# Nanobody replacements against ephrin type-A receptor 8

Target, from ephrin type-A receptor 8: GSSGSSGLTVGDWLDSIRMGRYRDHFAAGGYSSLGMVLRMNAQDVRALGITLMGHQKKILGSIQTMRAQLTSTQGSGPSSG

Starting nanobody, numbered sequentially along its chain: QVQLVESGGGLVQAGGSLRLSCAASGFTYRIILMHWYRQAPGKEREWVAAISVSGGSTHYADSVKGRFTISRDNAKNTVYLQMNSLKPEDTAVYYCNVVTRPSAGGLQQYWGQGTQVTVSS

Here is the predicted structure of the unmutated complex.
């Protein structure tokens, strides 16, 4: 299978939002792909031992942005109502 | 029935050492991650250390790096926290936390009742 369409690793993503210090936390929790990360909620982030609220907000906000970008790029613009 | 049994807490003088233990039993899902947290009176609970079950990788809060060591016994679902060079600031109830991944989705956490660690000057 092709490896090119999602070349960003979990570690690369964390570095991009300056949360690389949590790379090992995500690995320890078994989050080896962004597909798994995209399914996380606030409880899952806290379960990895990430307790600083500012860090939780950055991580969850980035996840929500990635989810929104995937929804927008699948051929439908934002709902017109 | 899920059980987390913590032990090893107590009173110790500053500069001393304690070893905490947490034995996990009764789990039907595979444990993937084991943590220690602590909570001092009037403060929020804070994460202290983690160990992954499959890889054995360890992580520490900045405030305890170099002083605390998390480890586990592969033959048992038991996690340890070796606490060296203890300071009065380490005084807290220490909680064992175990994480599983059920097949349907996210993570499930389980908490022990806690063990008191008191560091006197």
């Amino acid at each position: 299978g092709s490896s090119g369409s999602s070349g960003l690793t979990v570690g690369d993503w964390l570095d991009s939002i300056r949360m690389g210090r949590y790379r090992d936390h995500f690995a320890a929790g078994g989050y080896s792909s962004l597909g798994m990360v995209l399914r996380m909620n606030a409880q899952d982030v806290r379960a990895l031992g990430i307790t600083l609220m500012g860090h939780q907000k950055k991580i969850l906000g980035s996840i929500q942005t990635m989810r929104a970008q995937l929804t927008s790029t699948q051929g439908s613009g934002p709902s017109s109502g | 029935q899920v059980q987390l049994v913590e032990s090893g807490g107590g009173l110790v003088q500053a500069g001393g050492s304690l070893r905490l233990s947490c034995a996990a039993s009764g789990f039907t899902y595979r444990i993937i991650l084991m943590h220690w947290y602590r909570q001092a009176p009037g403060k929020e609970r804070e994460w202290v250390a983690a160990i992954s079950v499959s890889g054995g990788s360890t992580h520490y809060a900045d405030s305890v790096k170099g002083r605390f060591t998390i480890s586990r016994d592969n033959a048992k679902n038991t996690v340890y926290l070796q606490m060296n060079s203890l300071k009065p600031e380490d005084t807290a109830v220490y909680y064992c936390n175990v994480v599983t991944r059920p097949s349907a989705g996210g993570l499930q956490q389980y908490w022990g009742q806690g063990t008191q660690v008191t560091v006197s000057s």

All structures and binding outcomes here are computed predictions, and none has been measured.

## 1. What does valine in place of Ser52 do?

The binder's Ser52, in CDR2, rests against target Ala28. The variant ranks lower, so the starting design remains the current lead. Val52 touches target Asp24 as well as Ala28, but binder His35 loses its packing against target Leu48. The branched side chain may shift the fit.

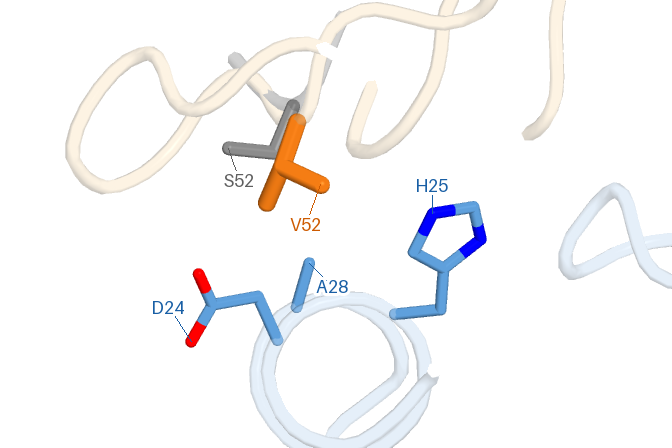
Valine in place of Ser52 near target Asp24, His25 and Ala28, with the old side chain gray, the new one orange and target residues blue. Throughout, dashed lines are the polar contacts of just the one model drawn; the text goes by what most predictions agree on, which may be fewer bonds.

## 2. What about leucine in place of Arg101 and histidine in place of Leu107?

In CDR3, Arg101 hydrogen-bonds to the backbone of target Gly29. Leu107 lies against target Tyr31 and Ala47, and its backbone hydrogen-bonds to target Asp44. Computed binding goes down sharply, and the pair is dropped. No reliable pose emerges. Leucine cannot make arginine's hydrogen bond, though either replacement could be responsible.

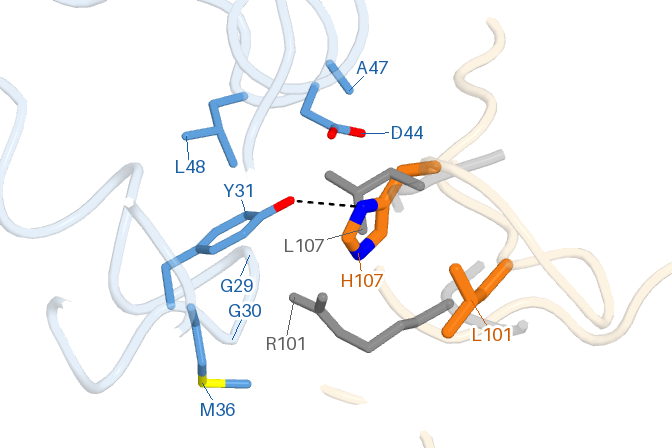
Leucine in place of Arg101 and histidine in place of Leu107, with target Gly29, Tyr31, Asp44 and Ala47.

## 3. How does leucine in place of Ile32 fare with glutamate in place of Arg101?

Ile32, in CDR1, grazes target Ala28 and Gly29, while Arg101 bonds to that glycine's backbone. The variant ranks far below the current lead. Its placement is uncertain, perhaps because glutamate cannot donate a hydrogen bond as arginine does.

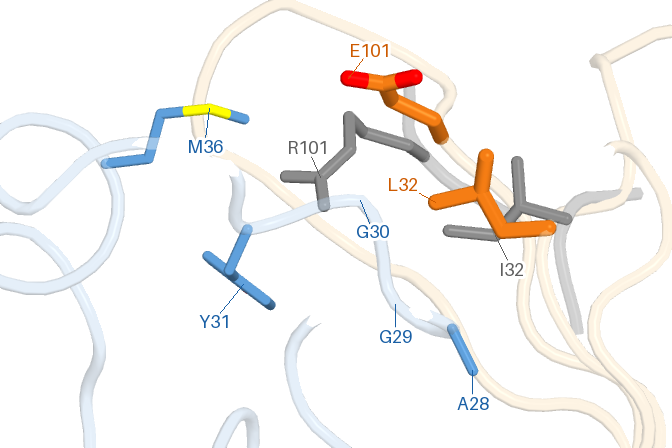
Leucine in place of Ile32 and glutamate in place of Arg101, with target Ala28, Gly29 and Tyr31.

## 4. What follows from histidine in place of Ile32?

Here only Ile32, with its light touch on target Ala28 and Gly29, changes. The replacement is predicted to be very damaging and is discarded. No clear pose remains, which such slight contacts do not explain. Isoleucine may help shape the binder's loops.

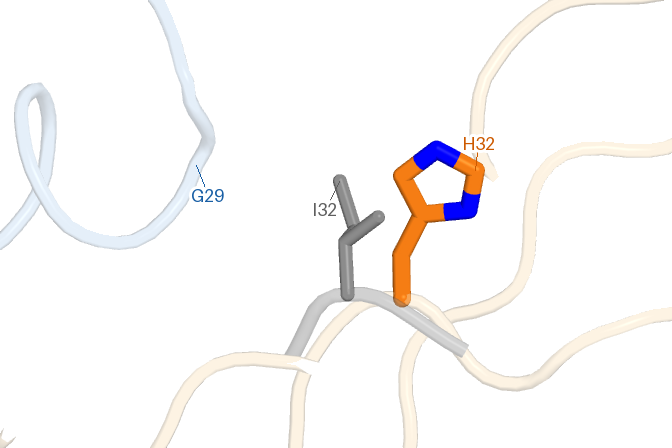
Histidine in place of Ile32, beside target Gly29.

## 5. How does alanine in place of His35 compare?

His35, in CDR1, hydrogen-bonds to the backbone of target Ala47 and leans on target Leu48. Alanine is predicted to be tolerated, ranking about level with the current lead, which is retained. Ala35 makes no steady target contact, but binder Leu107 now reaches target Leu48, possibly compensating.

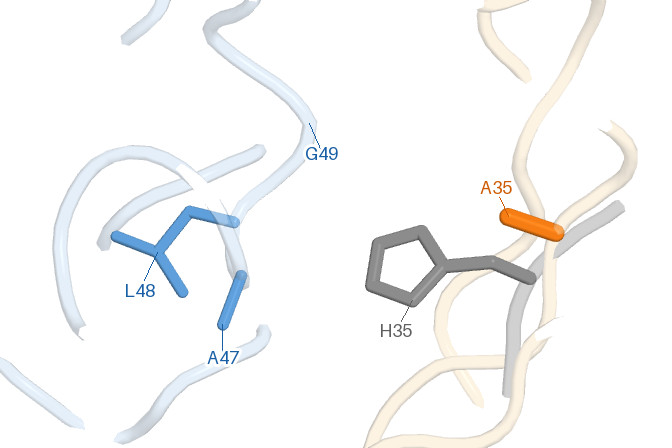
Alanine in place of His35, with target Ala47, Leu48 and Gly49.

## 6. What about lysine in place of Ser57 and alanine in place of Leu107?

Ser57, in CDR2, brushes target Ala28, while Leu107 contacts target Tyr31, Ala47 and Asp44. The variant ranks higher and becomes the current lead, carrying both replacements forward.

Lys57 has no steady target contact, and Ala107 keeps only the backbone bond to target Asp44. Binder Arg101 gains a hydrogen bond to target Tyr31, framework Tyr37 meets target Gly49, and binder His35 loses its bond to target Ala47. The smaller alanine may let Arg101 engage the tyrosine, but neither replacement is tested alone.

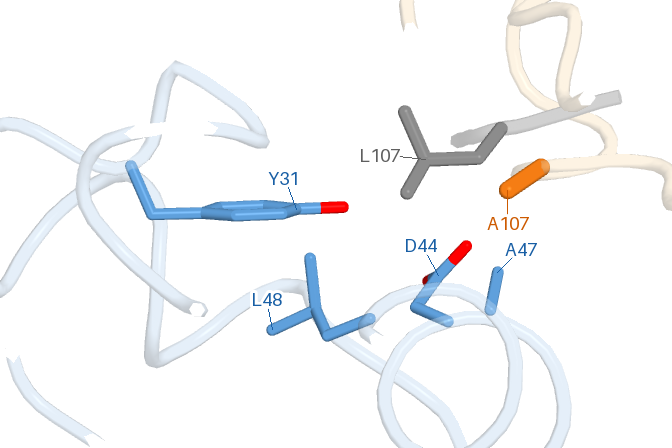
Alanine in place of Leu107, with target Tyr31, Asp44, Ala47 and Leu48.

## 7. What happens with tyrosine in place of Leu33 and valine in place of Ser52?

Leu33, in CDR1, covers target Ala28 and Gly29, and Ser52 also touches that alanine. The variant is expected to be a much weaker binder and is set aside. It has no dependable pose. These small target residues may bring the chains too close for a ring, although valine alone already ranked lower.

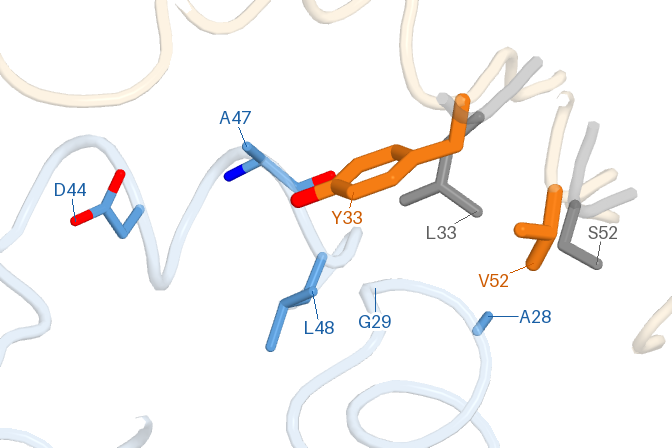
Tyrosine in place of Leu33 and valine in place of Ser52, with target Ala28, Gly29 and Leu48.

## 8. What does arginine in place of Gln109 do?

Gln109, in CDR3, sits against target Ala47. Computed binding goes down steeply, so glutamine stays. No credible pose is found. Arginine's length or charge may suit this helix poorly, given the neighboring target Arg46.

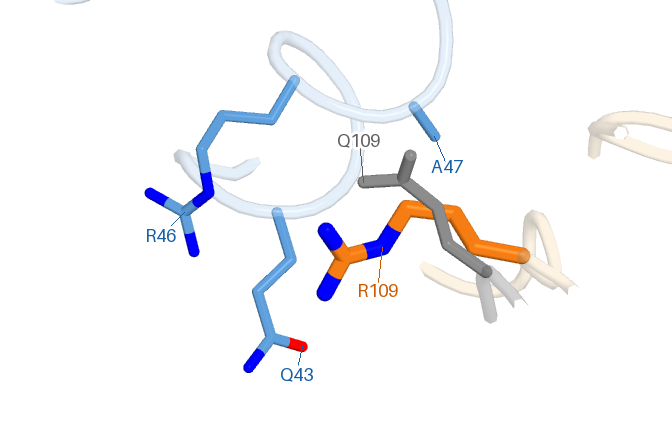
Arginine in place of Gln109, with target Gln43, Arg46 and Ala47.

## 9. How do phenylalanine in place of Ile32 and valine in place of Arg101 fare?

Ile32 skims target Gly29. Arg101 bonds to that glycine and to target Tyr31, also resting against the tyrosine. The pair is computed to be highly unfavorable and is not kept. The pose is unresolved. Valine cannot supply those bonds, and a ring at position 32 may disturb CDR1.

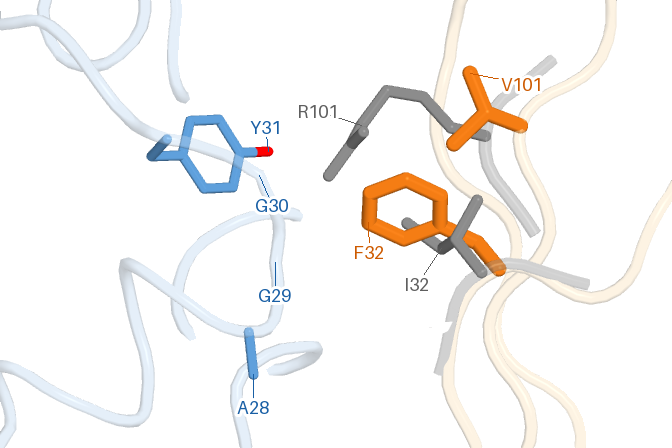
Phenylalanine in place of Ile32 and valine in place of Arg101, with target Ala28, Gly29 and Tyr31.

## 10. What is the effect of glutamine in place of His59?

His59, in CDR2, lies against Asp24 and His25 on a target helix. The variant ranks far lower, leaving the current lead unchanged. It cannot be placed reliably. A flexible, polar amide may fit this surface less well than the ring.

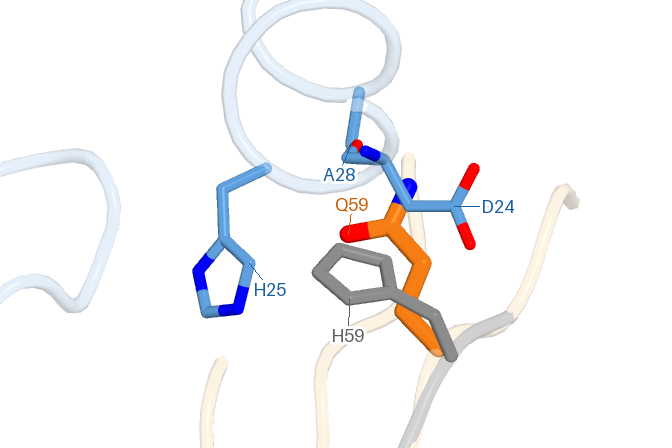
Glutamine in place of His59, with target Asp24, His25 and Ala28.

## 11. What about asparagine in place of His35?

In the current lead, His35 only grazes target Ala47, Leu48 and Gly49. Asparagine is predicted to be severely damaging and is dropped. No convincing pose appears, and the contacts do not explain why, since alanine was tolerated here in the starting design.

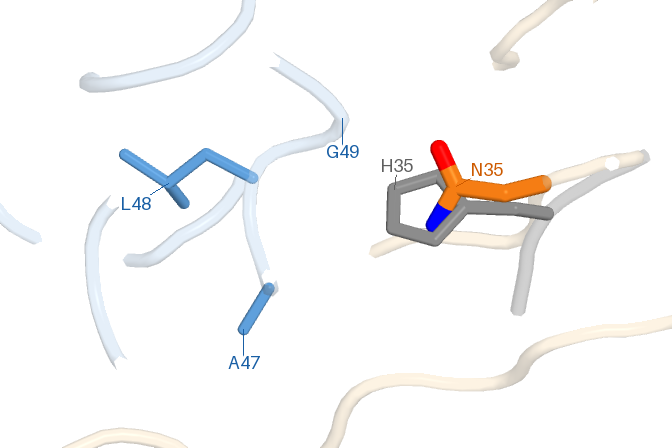
Asparagine in place of His35, with target Ala47, Leu48 and Gly49.

## 12. What comes of histidine in place of Arg101 and proline in place of Gly106?

Arg101 bonds to target Gly29 and Tyr31, while Gly106, also in CDR3, lightly touches target Asp44. The variant ranks far below the current lead, with no settled pose. Histidine may be too short to make both bonds, or proline may constrain the loop.

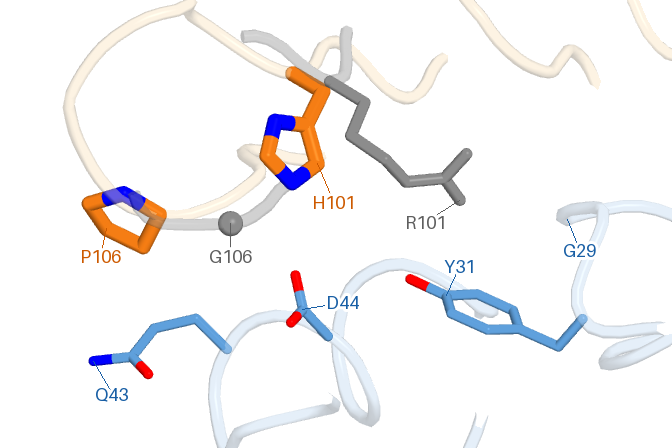
Histidine in place of Arg101 and proline in place of Gly106, with target Gly29, Tyr31 and Asp44.

## 13. How do proline in place of Arg101 and glutamate in place of Ala107 compare?

Arg101 engages target Gly29 and Tyr31, and Ala107's backbone bonds to target Asp44. Computed binding goes down greatly, so neither replacement is kept. New contacts cannot be assigned. Proline lacks arginine's hydrogen-bond donors, and glutamate may repel the aspartate.

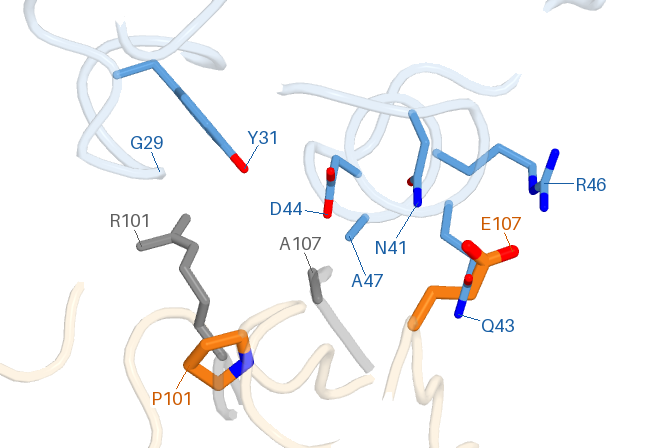
Proline in place of Arg101 and glutamate in place of Ala107, with target Gly29, Tyr31 and Asp44.

## 14. What about tryptophan in place of Leu33 and lysine in place of Gly106?

Leu33 rests on target Ala28 and Gly29, and Gly106 brushes target Asp44. This variant is expected to be a far weaker binder, and the current lead stands. No trustworthy pose emerges. Tryptophan may crowd the interface, or losing glycine may strain CDR3.

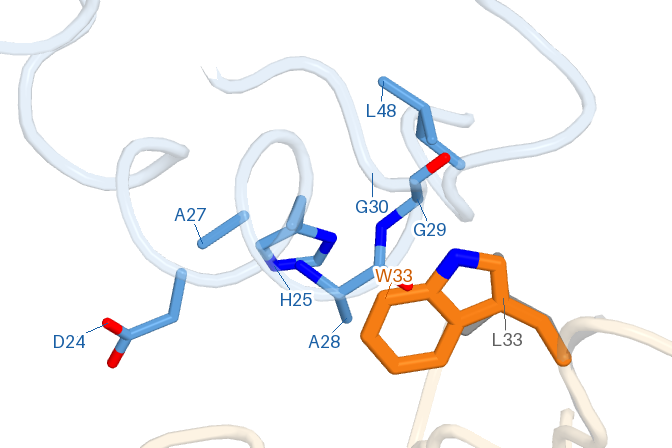
Tryptophan in place of Leu33, with target Ala28, Gly29 and Leu48.

## 15. What happens with phenylalanine in place of Arg101 and asparagine in place of Gln109?

Arg101 bonds to target Gly29 and Tyr31, while Gln109 meets target Ala47. The pair is computed to be strongly unfavorable and is discarded. Its pose is uncertain. Phenylalanine cannot make arginine's bonds, and asparagine may fall short of the alanine.

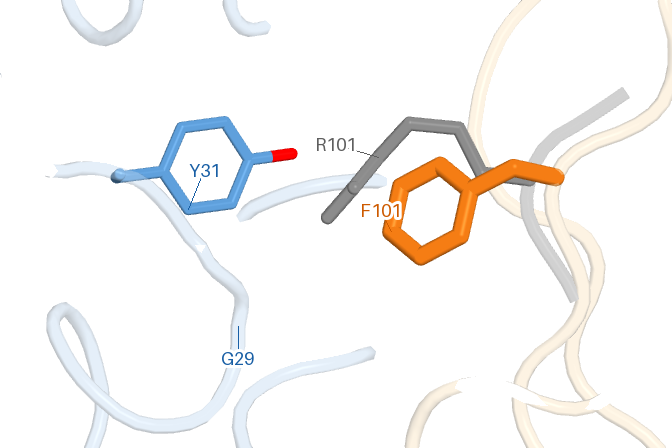
Phenylalanine in place of Arg101, with target Gly29 and Tyr31.

## 16. What does valine in place of His59 do?

His59 lies against target Asp24 and His25. The replacement is predicted to be advantageous, and the variant becomes the current lead. Val59 keeps both contacts. Binder Leu33 reaches target Leu48, binder Lys57 meets target Asp24, and binder His35 regains its bond to target Ala47, while framework Tyr37 leaves target Gly49. Compact, nonpolar valine may seat the binder better than histidine or glutamine.

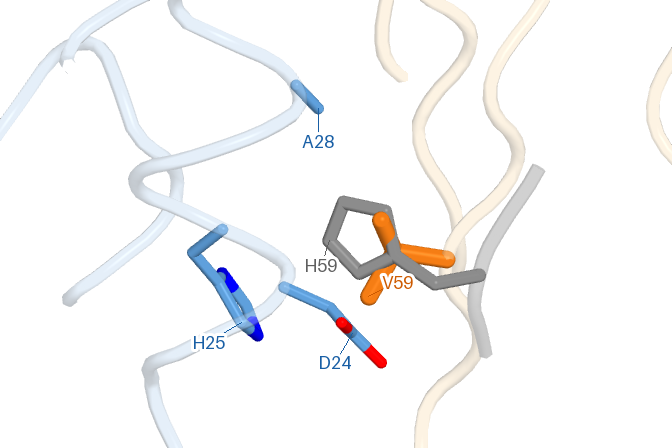
Valine in place of His59, with target Asp24, His25 and Ala28.

## Which design ranks highest overall?

Variant 16 ranks far higher than the start and has a confidently predicted interface. It carries lysine in place of Ser57, valine in place of His59 and alanine in place of Leu107.

Its sequence: QVQLVESGGGLVQAGGSLRLSCAASGFTYRIILMHWYRQAPGKEREWVAAISVSGGKTVYADSVKGRFTISRDNAKNTVYLQMNSLKPEDTAVYYCNVVTRPSAGGAQQYWGQGTQVTVSS

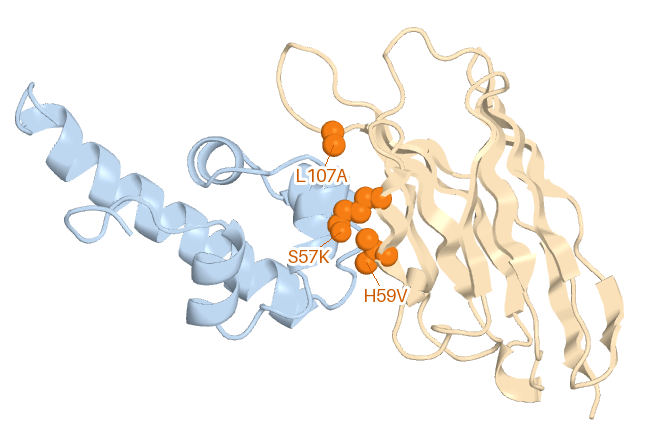
The final complex, with the target pale blue, the binder pale orange and side chains that differ from the start as orange spheres.

## What does this target want from a binder?

Along the target helix spanning Asp24 to Gly29, the predictions favor compact, nonpolar valine at binder position 59, with leucine at 33 and small serine at 52. Binder Lys57 forms a salt bridge with target Asp24 in the final model, though its separate contribution is unknown. Framework Trp47, never varied, contacts target His25 and Gly49.

In CDR3, they favor Arg101, a long hydrogen-bond donor reaching target Gly29 and Tyr31. Every variant lacking it ranks far lower, although each carries a second replacement. Position 107 bonds to target Asp44 through its backbone, so alanine suffices, while neutral Gln109 suits target Ala47.

Single replacements argue against histidine at binder position 32, asparagine at 35, valine at 52, glutamine at 59 and arginine at 109. Pairs warn, less certainly, against aromatic rings at 33, glutamate at 107 and replacing Gly106.